Tuning a minibinder against a NUDIX domain-containing protein

The binder covers a patch of strands and helices on a NUDIX domain-containing protein from Desulfovibrionaceae. Here aromatic and other nonpolar side chains lie among charged ones, most of them acidic.

Target sequence: MKQGKPTEKPETEASPLLEVMDRANRPIAAVSVEEAHRQLLPHRSIQVLVYNSENKLFLQKRSDKKNIYPGRWDVSVRGHVHVGESALEAATRELWEVLRLKVDRLQLIKELVACPDTGHEFVSVFMASRIAQCPTPNPKKVQDGYYYSNEELTCLIKEFRELLTPGLVTLWEAGLTNIL

Starting binder, 73 residues: MVTDEKLEKIAEELGMELEKQDEIYMFRVKFPSGEVKVLMYRPKQDSVAKSPDDPEELEKLKEKLKKKIEEAQ

In silico complex, binder last:
């Protein structure tokens, strides 16, 4: 708690710090999100695949006001891992902040190595399955949300790929959106 | 531009369930196997699509849907 109070209210709207990672996914520094992205510094993130009881995948539509891939459909939840937090803690926090979901079990299904395709992120991919609770997307972050069947996602990937973020396409191509 | 009412009528005529999600109209077809297939209509692009792996019967339904939409425009 020594880097300024994490109440999100230093003199500016301070963001939490991210750990910069070396090639072996070991922390070597702490920087702001803006600095990590500006310098393409490797850092950690999470993505969560949320499935309902019908095995449909929840996708979020990014706000049209986003700088990166505005208005595209993306994985259910994504976010950065902050200094002092595990990937599981980050995924749990982001599920609440983005979708107002509290889940009992969150399964780590894959870890992706940082590369340009991941935006220089070491990504921990989690799955939350058979979720009966209706997501309540945070309108400041998410423009829309919808549960897609595997058939519908496949059609989007193959015929309307430009409607999807590259990150979601990467998960699909790795077979991670078809585990259930 | 085809109205939601006209698209719903087209779906009923073709035995499809219609749902609008965002900028896409999803025309769902339930096959005797129990499988549900989808035809996606994007009004701004005036295009109808299906997965390329879907059966020839769905291709015929896609063409019927395209024709109905064109007639309603």
């Amino acid at each position: 708690m020594k880097q300024g109070k994490p109440t999100e209210k230093p003199e500016t709207e301070a963001s939490p710090l991210l750990e910069v990672m070396d090639r072996a996914n070991r922390p070597i520094a702490a920087v702001s999100v803006e600095e990590a992205h500006r310098q393409l510094l490797p850092h950690r993130s999470i993505q969560v695949l949320v499935y309902n009881s019908e095995n449909k995948l929840f996708l979020q539509k990014r706000s049209d006001k986003k700088n990166i891939y505005p208005g595209r459909w993306d994985v259910s939840v994504r976010g950065h891992v902050h200094v002092g937090e595990s990937a599981l803690e980050a995924a749990t926090r982001e599920l609440w902040e983005v979708l107002r979901l509290k889940v009992d079990r969150l399964q780590l299904i894959k870890e992706l190595v940082a590369c340009p395709d991941t935006g220089h992120e070491f990504v921990s991919v989690f799955m939350a399955s058979r979720i009966a609770q209706c997501p309540t997307p945070n309108p400041k972050k998410v423009q829309d949300g919808y549960y897609y069947s595997n058939e519908e996602l496949t059609c989007l990937i193959k015929e309307f790929r430009e409607l999807l973020t590259p990150g979601l396409v990467t998960l699909w191509e790795a077979g991670l959106t078809n585990i259930l | 531009m085809v109205t939601d009412e006209k698209l719903e009528k087209i779906a009923e005529e073709l035995g499809m369930e219609l749902e609008k999600q965002d900028e896409i109209y999803m025309f769902r077809v339930k096959f005797p196997s129990g499988e549900v297939k989808v035809l996606m209509y994007r009004p701004k692009q005036d295009s109808v699509a299906k997965s390329p792996d879907d059966p020839e019967e769905l291709e015929k339904l896609k063409e019927k849907l395209k024709k109905k939409i064109e007639e309603a425009q």

All structures and binding outcomes here are computed, not measured. Each variant carries substitutions in the binder and is compared with the reference, the best design so far, which changes only when a variant beats it.

Problem: Val38, on the binder's third strand, rests against target Glu152. Does the p.Val38Ser variant bind more tightly than the starting design?

Solution: No, it is predicted to bind less tightly. No reliable pose emerges, but serine may be too small and polar to replace valine.

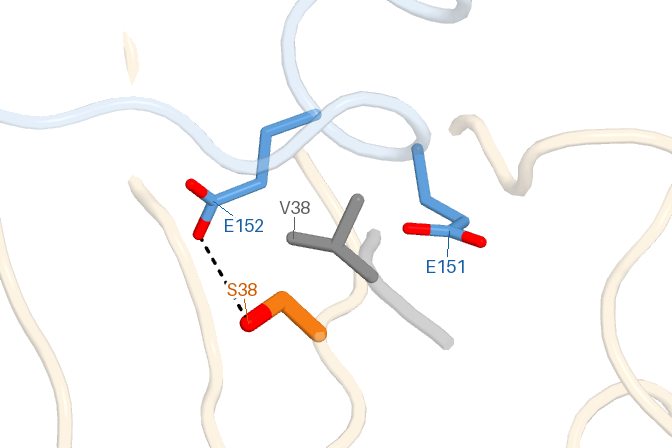
Binder p.Val38Ser near target Glu151 and Glu152, with the old side chain gray, the new one orange and target residues blue. These views use one predicted model apiece and draw its polar contacts as dashes; the text follows the consensus of the predictions, so the two can differ.

Problem: In the binder's loops, Asp22 touches target Trp73 and forms a salt bridge with target Lys61, while Pro52 and Asp53 meet target Lys158. Good or bad for binding: p.Asp22Ile, p.Pro52Ala and p.Asp53Arg together?

Solution: Bad, the prediction says, and the binder's placement becomes uncertain. Removing acidic partners of the target's lysines may contribute.

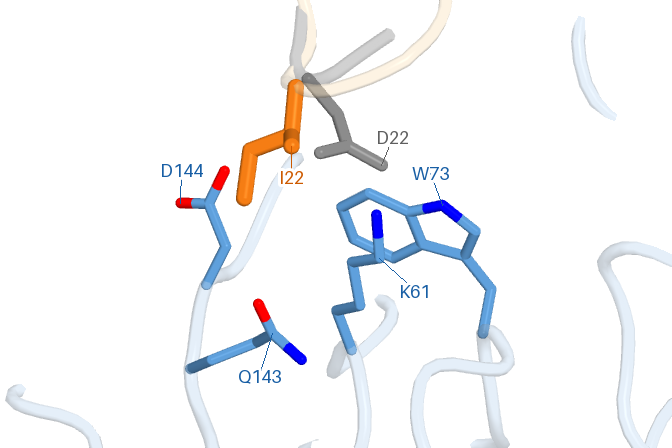
Binder p.Asp22Ile near target Lys61, Trp73 and Asp144.

Problem: Binder Ala49, on the fourth strand, lies against target Glu159 and Phe160; binder Lys50 grazes target Cys155 and Glu159. True or false: p.Ala49Leu with p.Lys50His would cost some binding.

Solution: True, predicted binding is lost. Without a dependable pose, crowding by the larger leucine is only a guess.

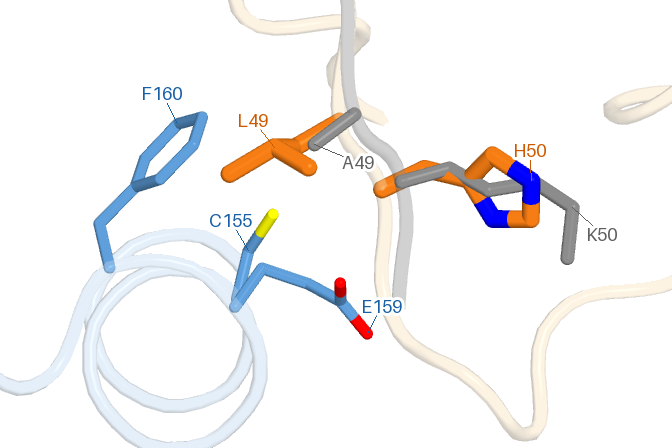
Binder p.Ala49Leu and p.Lys50His overlaid on the reference pose, with target Cys155, Glu159 and Phe160.

Problem: Binder loop residue Pro55 has no lasting target contact. Should you prioritize p.Pro55Asn?

Solution: Yes, predicted binding rises, and this becomes the reference. Asn55 makes no lasting contact either, but binder Ser51 now hydrogen-bonds to target Glu151 and binder Val38 leans on it. Binder Asp54 no longer sits unfavorably near that acid, though binder Asp53 loses its salt bridge. Removing the rigid proline may let the loop settle differently.

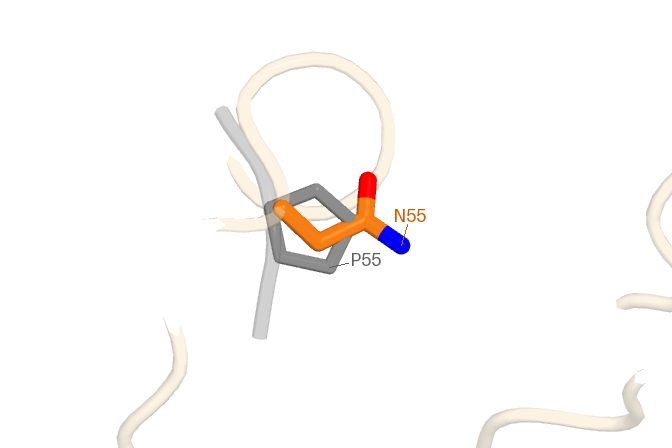
Binder p.Pro55Asn, with no target residue near enough to draw.

Problem: Binder Arg42, on the third strand, lies against target Phe160 and Leu163 and pairs with target Glu162. Is p.Arg42Asp an improvement?

Solution: No, it is a predicted step backward. Aspartate keeps only the Phe160 contact, probably because it lacks arginine's reach and positive charge.

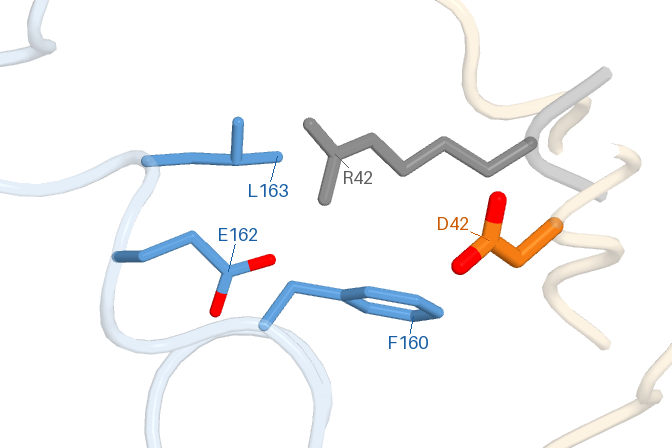
Binder p.Arg42Asp near target Phe160, Glu162 and Leu163.

Problem: Binder Met40, on the third strand, nestles among target Glu152, Cys155, Leu156 and Phe160, while binder Lys50 is peripheral. Is p.Met40Thr with p.Lys50Phe likely to be harmful?

Solution: Yes, the predicted harm is large, and no convincing pose remains. Short, branched threonine probably cannot fill methionine's space, although the two substitutions are not separated.

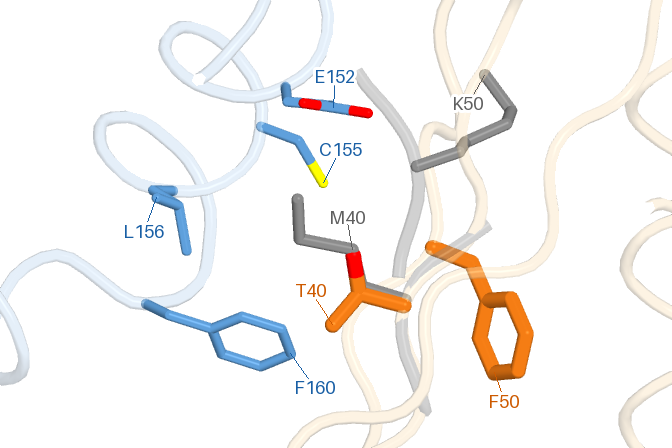
Binder p.Met40Thr and p.Lys50Phe overlaid on the reference pose, with target Glu152, Cys155, Leu156 and Phe160.

Problem: Binder Leu18 (first strand) and Gln45 (loop) lack stable target contacts, and binder Ser47 (fourth strand) brushes target Phe160. Do p.Leu18Val, p.Gln45Lys and p.Ser47Lys together make binding tighter?

Solution: Yes, far tighter in the prediction, and all three join the reference. Lys47 lies against target Glu159 and Phe160, forming a salt bridge and a backbone hydrogen bond with Glu159. Lys45 just reaches target Glu162, and Val18 stays out of contact. Elsewhere, binder Asp22 gains a hydrogen bond to target Trp73, while binder Ser51 loses its bonds to target Glu151. Positive charge beside this acidic stretch plausibly helps, but no substitution earns sole credit.

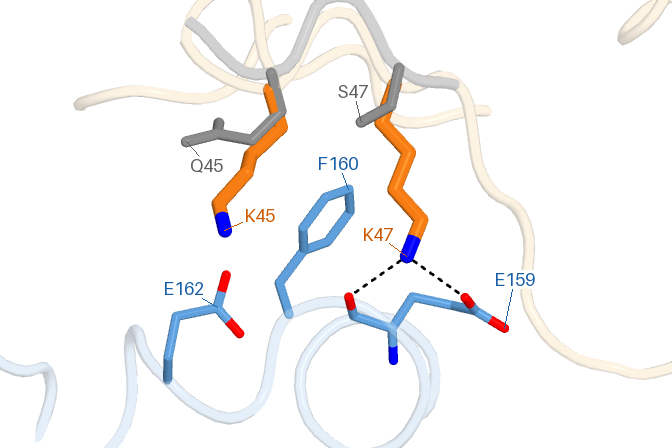
Binder p.Ser47Lys and p.Gln45Lys near target Glu159, Phe160 and Glu162.

Problem: Binder Gln21, on the first strand, hydrogen-bonds to target Asp144 and rests on target Tyr146. Good or bad for binding: p.Gln21Tyr?

Solution: Very bad, as modelled, with no trustworthy pose. A rigid ring may not fit where a flexible polar chain reaches the aspartate.

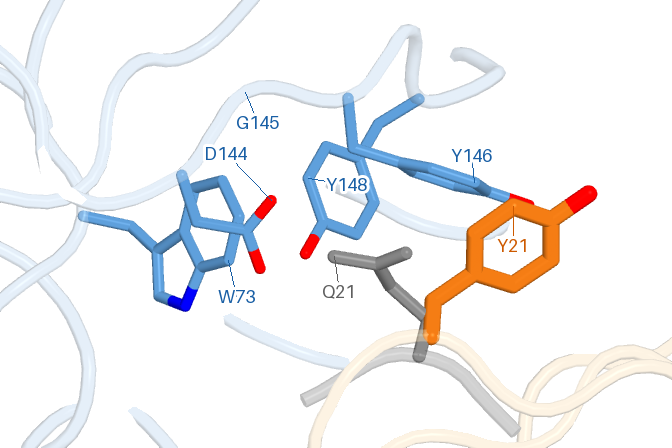
Binder p.Gln21Tyr overlaid on the reference pose, with target Trp73, Asp144 and Tyr146.

Problem: Binder Thr3 has no regular target partner, while binder Asp22 and Arg42 pair with target Lys61 and Glu162, respectively. True or false: combining p.Thr3Ser, p.Asp22Gly and p.Arg42Asp would cost some binding.

Solution: False; predicted binding is about the same, and the reference stays. Both salt bridges vanish, but binder Glu23 takes over at target Lys61. That may compensate, though the contacts do not fully explain why p.Arg42Asp is tolerated here.

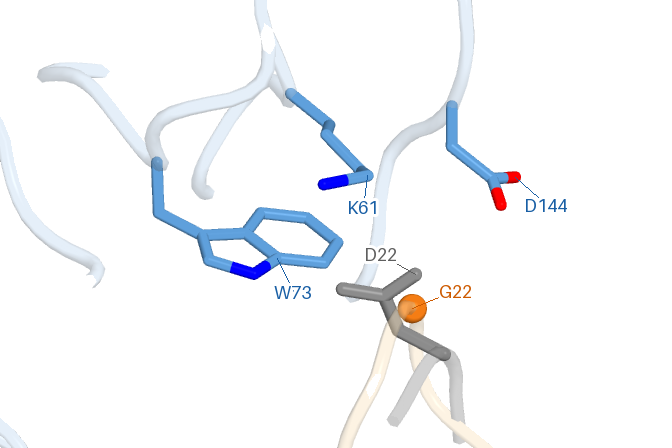
Binder p.Asp22Gly near target Lys61, Trp73 and Asp144.

Problem: Binder Gln21 bonds to target Asp144, and binder Met40 fills the space by target Leu156 and Phe160. Should you prioritize p.Gln21Ser with p.Met40Tyr?

Solution: No, predicted binding falls sharply, and the pose is unresolved. Serine may be too short, tyrosine too bulky, or both.

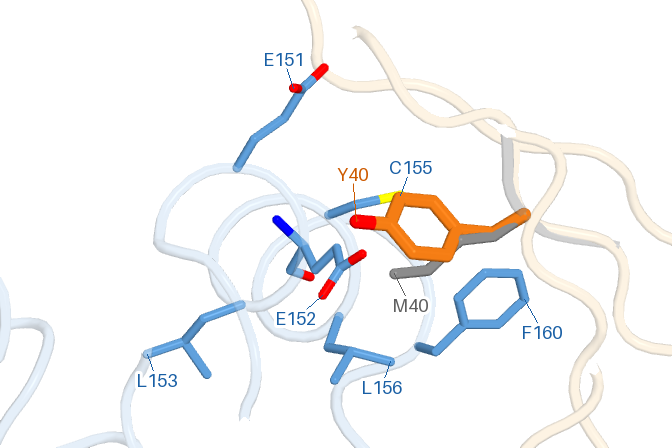
Binder p.Met40Tyr overlaid on the reference pose, with target Glu152, Cys155, Leu156 and Phe160.

Problem: Binder Arg28, on the second strand, hydrogen-bonds to target Tyr146 and pairs with target Glu152; binder Ala49 touches target Glu159 and Phe160. Is p.Arg28Lys with p.Ala49Arg an improvement?

Solution: No, the prediction is a step backward. Lys28 keeps both interactions but sits near the like-charged target Lys56. Arg49 forms a salt bridge with target Glu159 while binder Lys47 loses its bonds there, suggesting competition for one partner.

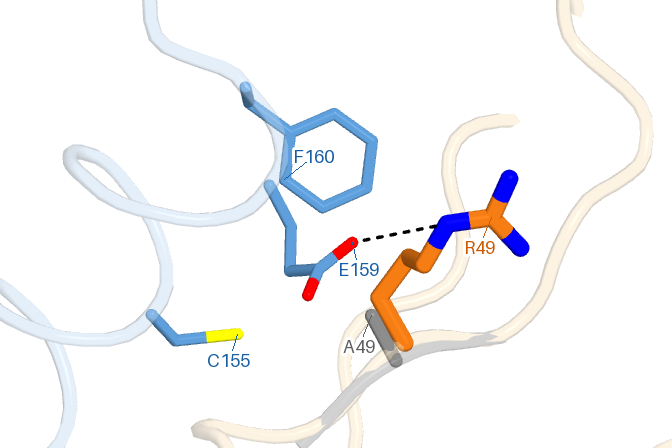
Binder p.Ala49Arg near target Cys155, Glu159 and Phe160.

Problem: Given binder Arg28's bonds to target Tyr146 and Glu152, is p.Arg28Gln alone likely to be harmful?

Solution: No, it is predicted to be neutral, and the reference stays. Gln28 hydrogen-bonds to target Glu152, and binder Ser51 to the backbone of target Cys155, so a charge at position 28 seems dispensable.

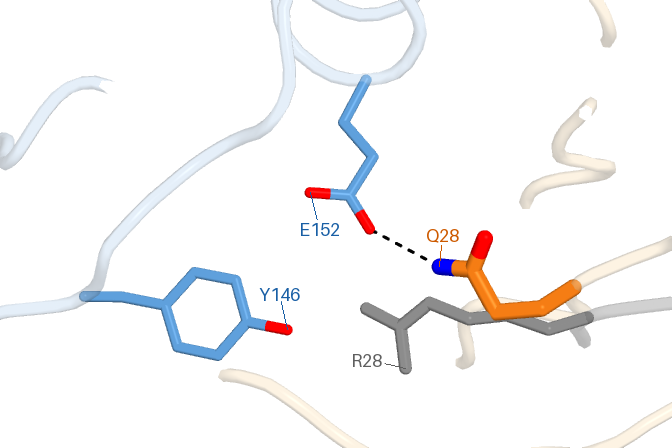
Binder p.Arg28Gln near target Tyr146 and Glu152.

Problem: Binder Ile24 (second strand) and Arg42 both cover target Phe160 and Leu163, while binder Ser51 skims target Glu151, Thr154 and Cys155. Do p.Ile24Phe, p.Arg42Leu and p.Ser51Leu together make binding tighter?

Solution: No, it is expected to be far weaker. All three new side chains find target contacts, but the salt bridge to target Glu162 and binder Gln21's hydrogen bond disappear. Nonpolar bulk apparently does not make up for them.

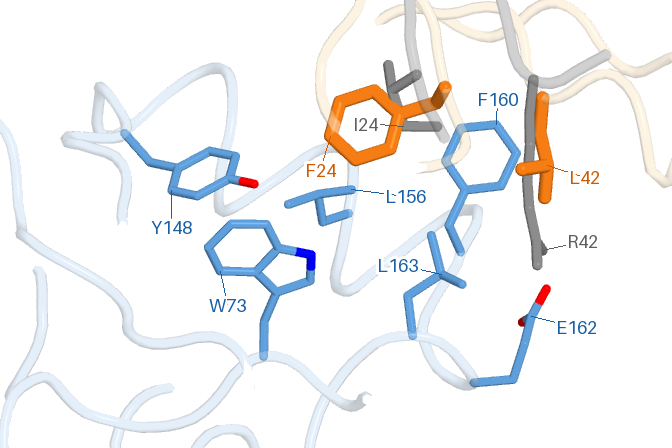
Binder p.Ile24Phe and p.Arg42Leu near target Tyr148, Leu156, Phe160, Glu162 and Leu163.

Problem: Binder Glu23 grazes target Leu163, while binder Arg28 and Lys37 (third strand) pair with target Glu152 and Glu151, respectively. Good or bad for binding: p.Glu23Leu, p.Arg28Thr and p.Lys37Glu together?

Solution: Very bad, by prediction, with no credible pose. Reversing a charge beside the target's glutamates may cause repulsion, though the other substitutions could matter too.

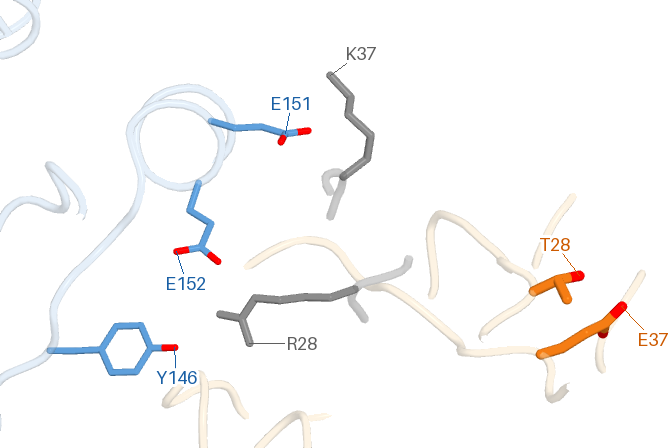
Binder p.Lys37Glu and p.Arg28Thr overlaid on the reference pose, with target Tyr146, Glu151 and Glu152.

Problem: Binder Gln21 hydrogen-bonds to target Asp144, and binder Ser51 lightly touches the helix around target Thr154. True or false: p.Gln21Lys with p.Ser51Thr would cost some binding.

Solution: False; it gains predicted binding and becomes the reference. Lys21 forms a salt bridge with target Asp144 and lies along target Trp73 and Tyr146. Thr51 hydrogen-bonds to target Glu151 and presses on target Thr154. Either the new charge or the added methyl group could be responsible.

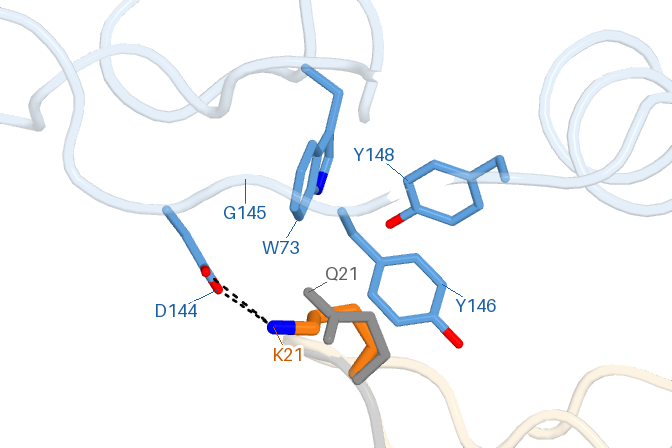
Binder p.Gln21Lys near target Trp73, Asp144 and Tyr146.

Problem: Binder Asp22 bonds to target Lys61 and Trp73, and binder Ala49 sits against target Glu159 and Phe160. Should you prioritize p.Asp22Leu with p.Ala49Asn?

Solution: No, computed binding drops steeply. Leu22 touches the same partners without the polar bonds, Asn49 has no stable contact, and binder Glu19 leaves target Tyr146. These losses may add up.

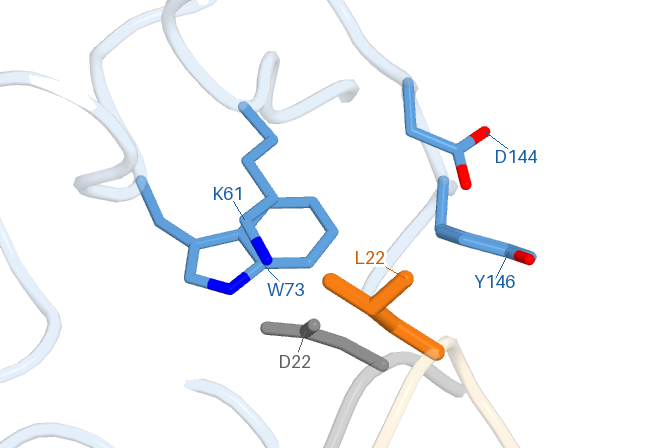
Binder p.Asp22Leu near target Lys61, Trp73, Asp144 and Tyr146.

Problem: Binder loop residue Lys50 only brushes target Cys155 and Glu159. Is p.Lys50Tyr an improvement?

Solution: No, it is a modelled step backward. Tyr50 merely grazes target Cys155. Binder Lys47 and Thr51 gain some packing while binder Glu19, Met26 and Val38 lose some, suggesting that the ring shifts how the sheet sits.

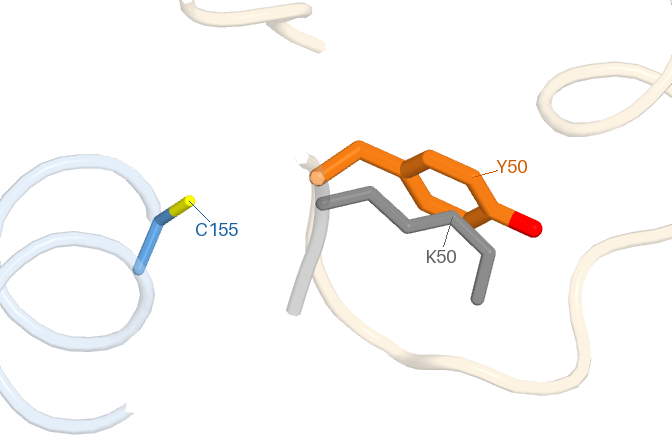
Binder p.Lys50Tyr near target Cys155.

The best design carries p.Leu18Val, p.Gln21Lys, p.Gln45Lys, p.Ser47Lys, p.Ser51Thr and p.Pro55Asn. It is predicted to bind far better than the start, with a confidently modelled interface.

Final binder: MVTDEKLEKIAEELGMEVEKKDEIYMFRVKFPSGEVKVLMYRPKKDKVAKTPDDNEELEKLKEKLKKKIEEAQ

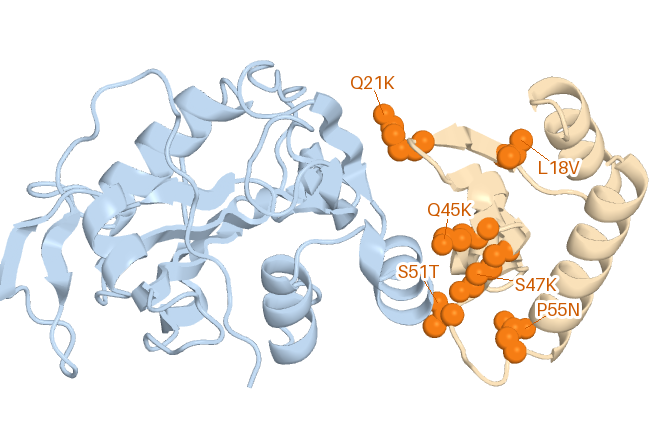
The final complex, with the target pale blue, the binder pale orange and the substituted side chains as orange spheres.

The predictions favor a binder sheet with a nonpolar center: Ile24, Met26, Val38, Met40 and a small Ala49, covering target Tyr146, Glu152, Leu156, Phe160 and Leu163. Around it they favor long, positive side chains, with binder Lys21, Lys37, Arg42 and Lys47 meeting target Asp144, Glu151, Glu162 and Glu159, respectively. Binder Asp22 suits target Lys61, although a neighboring acid may stand in, and binder position 28 accepts arginine or glutamine. In the binder loop beside the target helix, asparagine beats proline at 55, and a small hydroxyl-bearing residue fits at 51.

They disfavor serine at binder position 38 and tyrosine at 21 or 50, and aspartate at 42 is costly on its own. On the weaker evidence of combined substitutions, they also argue against replacing Met40, enlarging Ala49, putting an acid at 37, or trading the charged rim for large nonpolar side chains.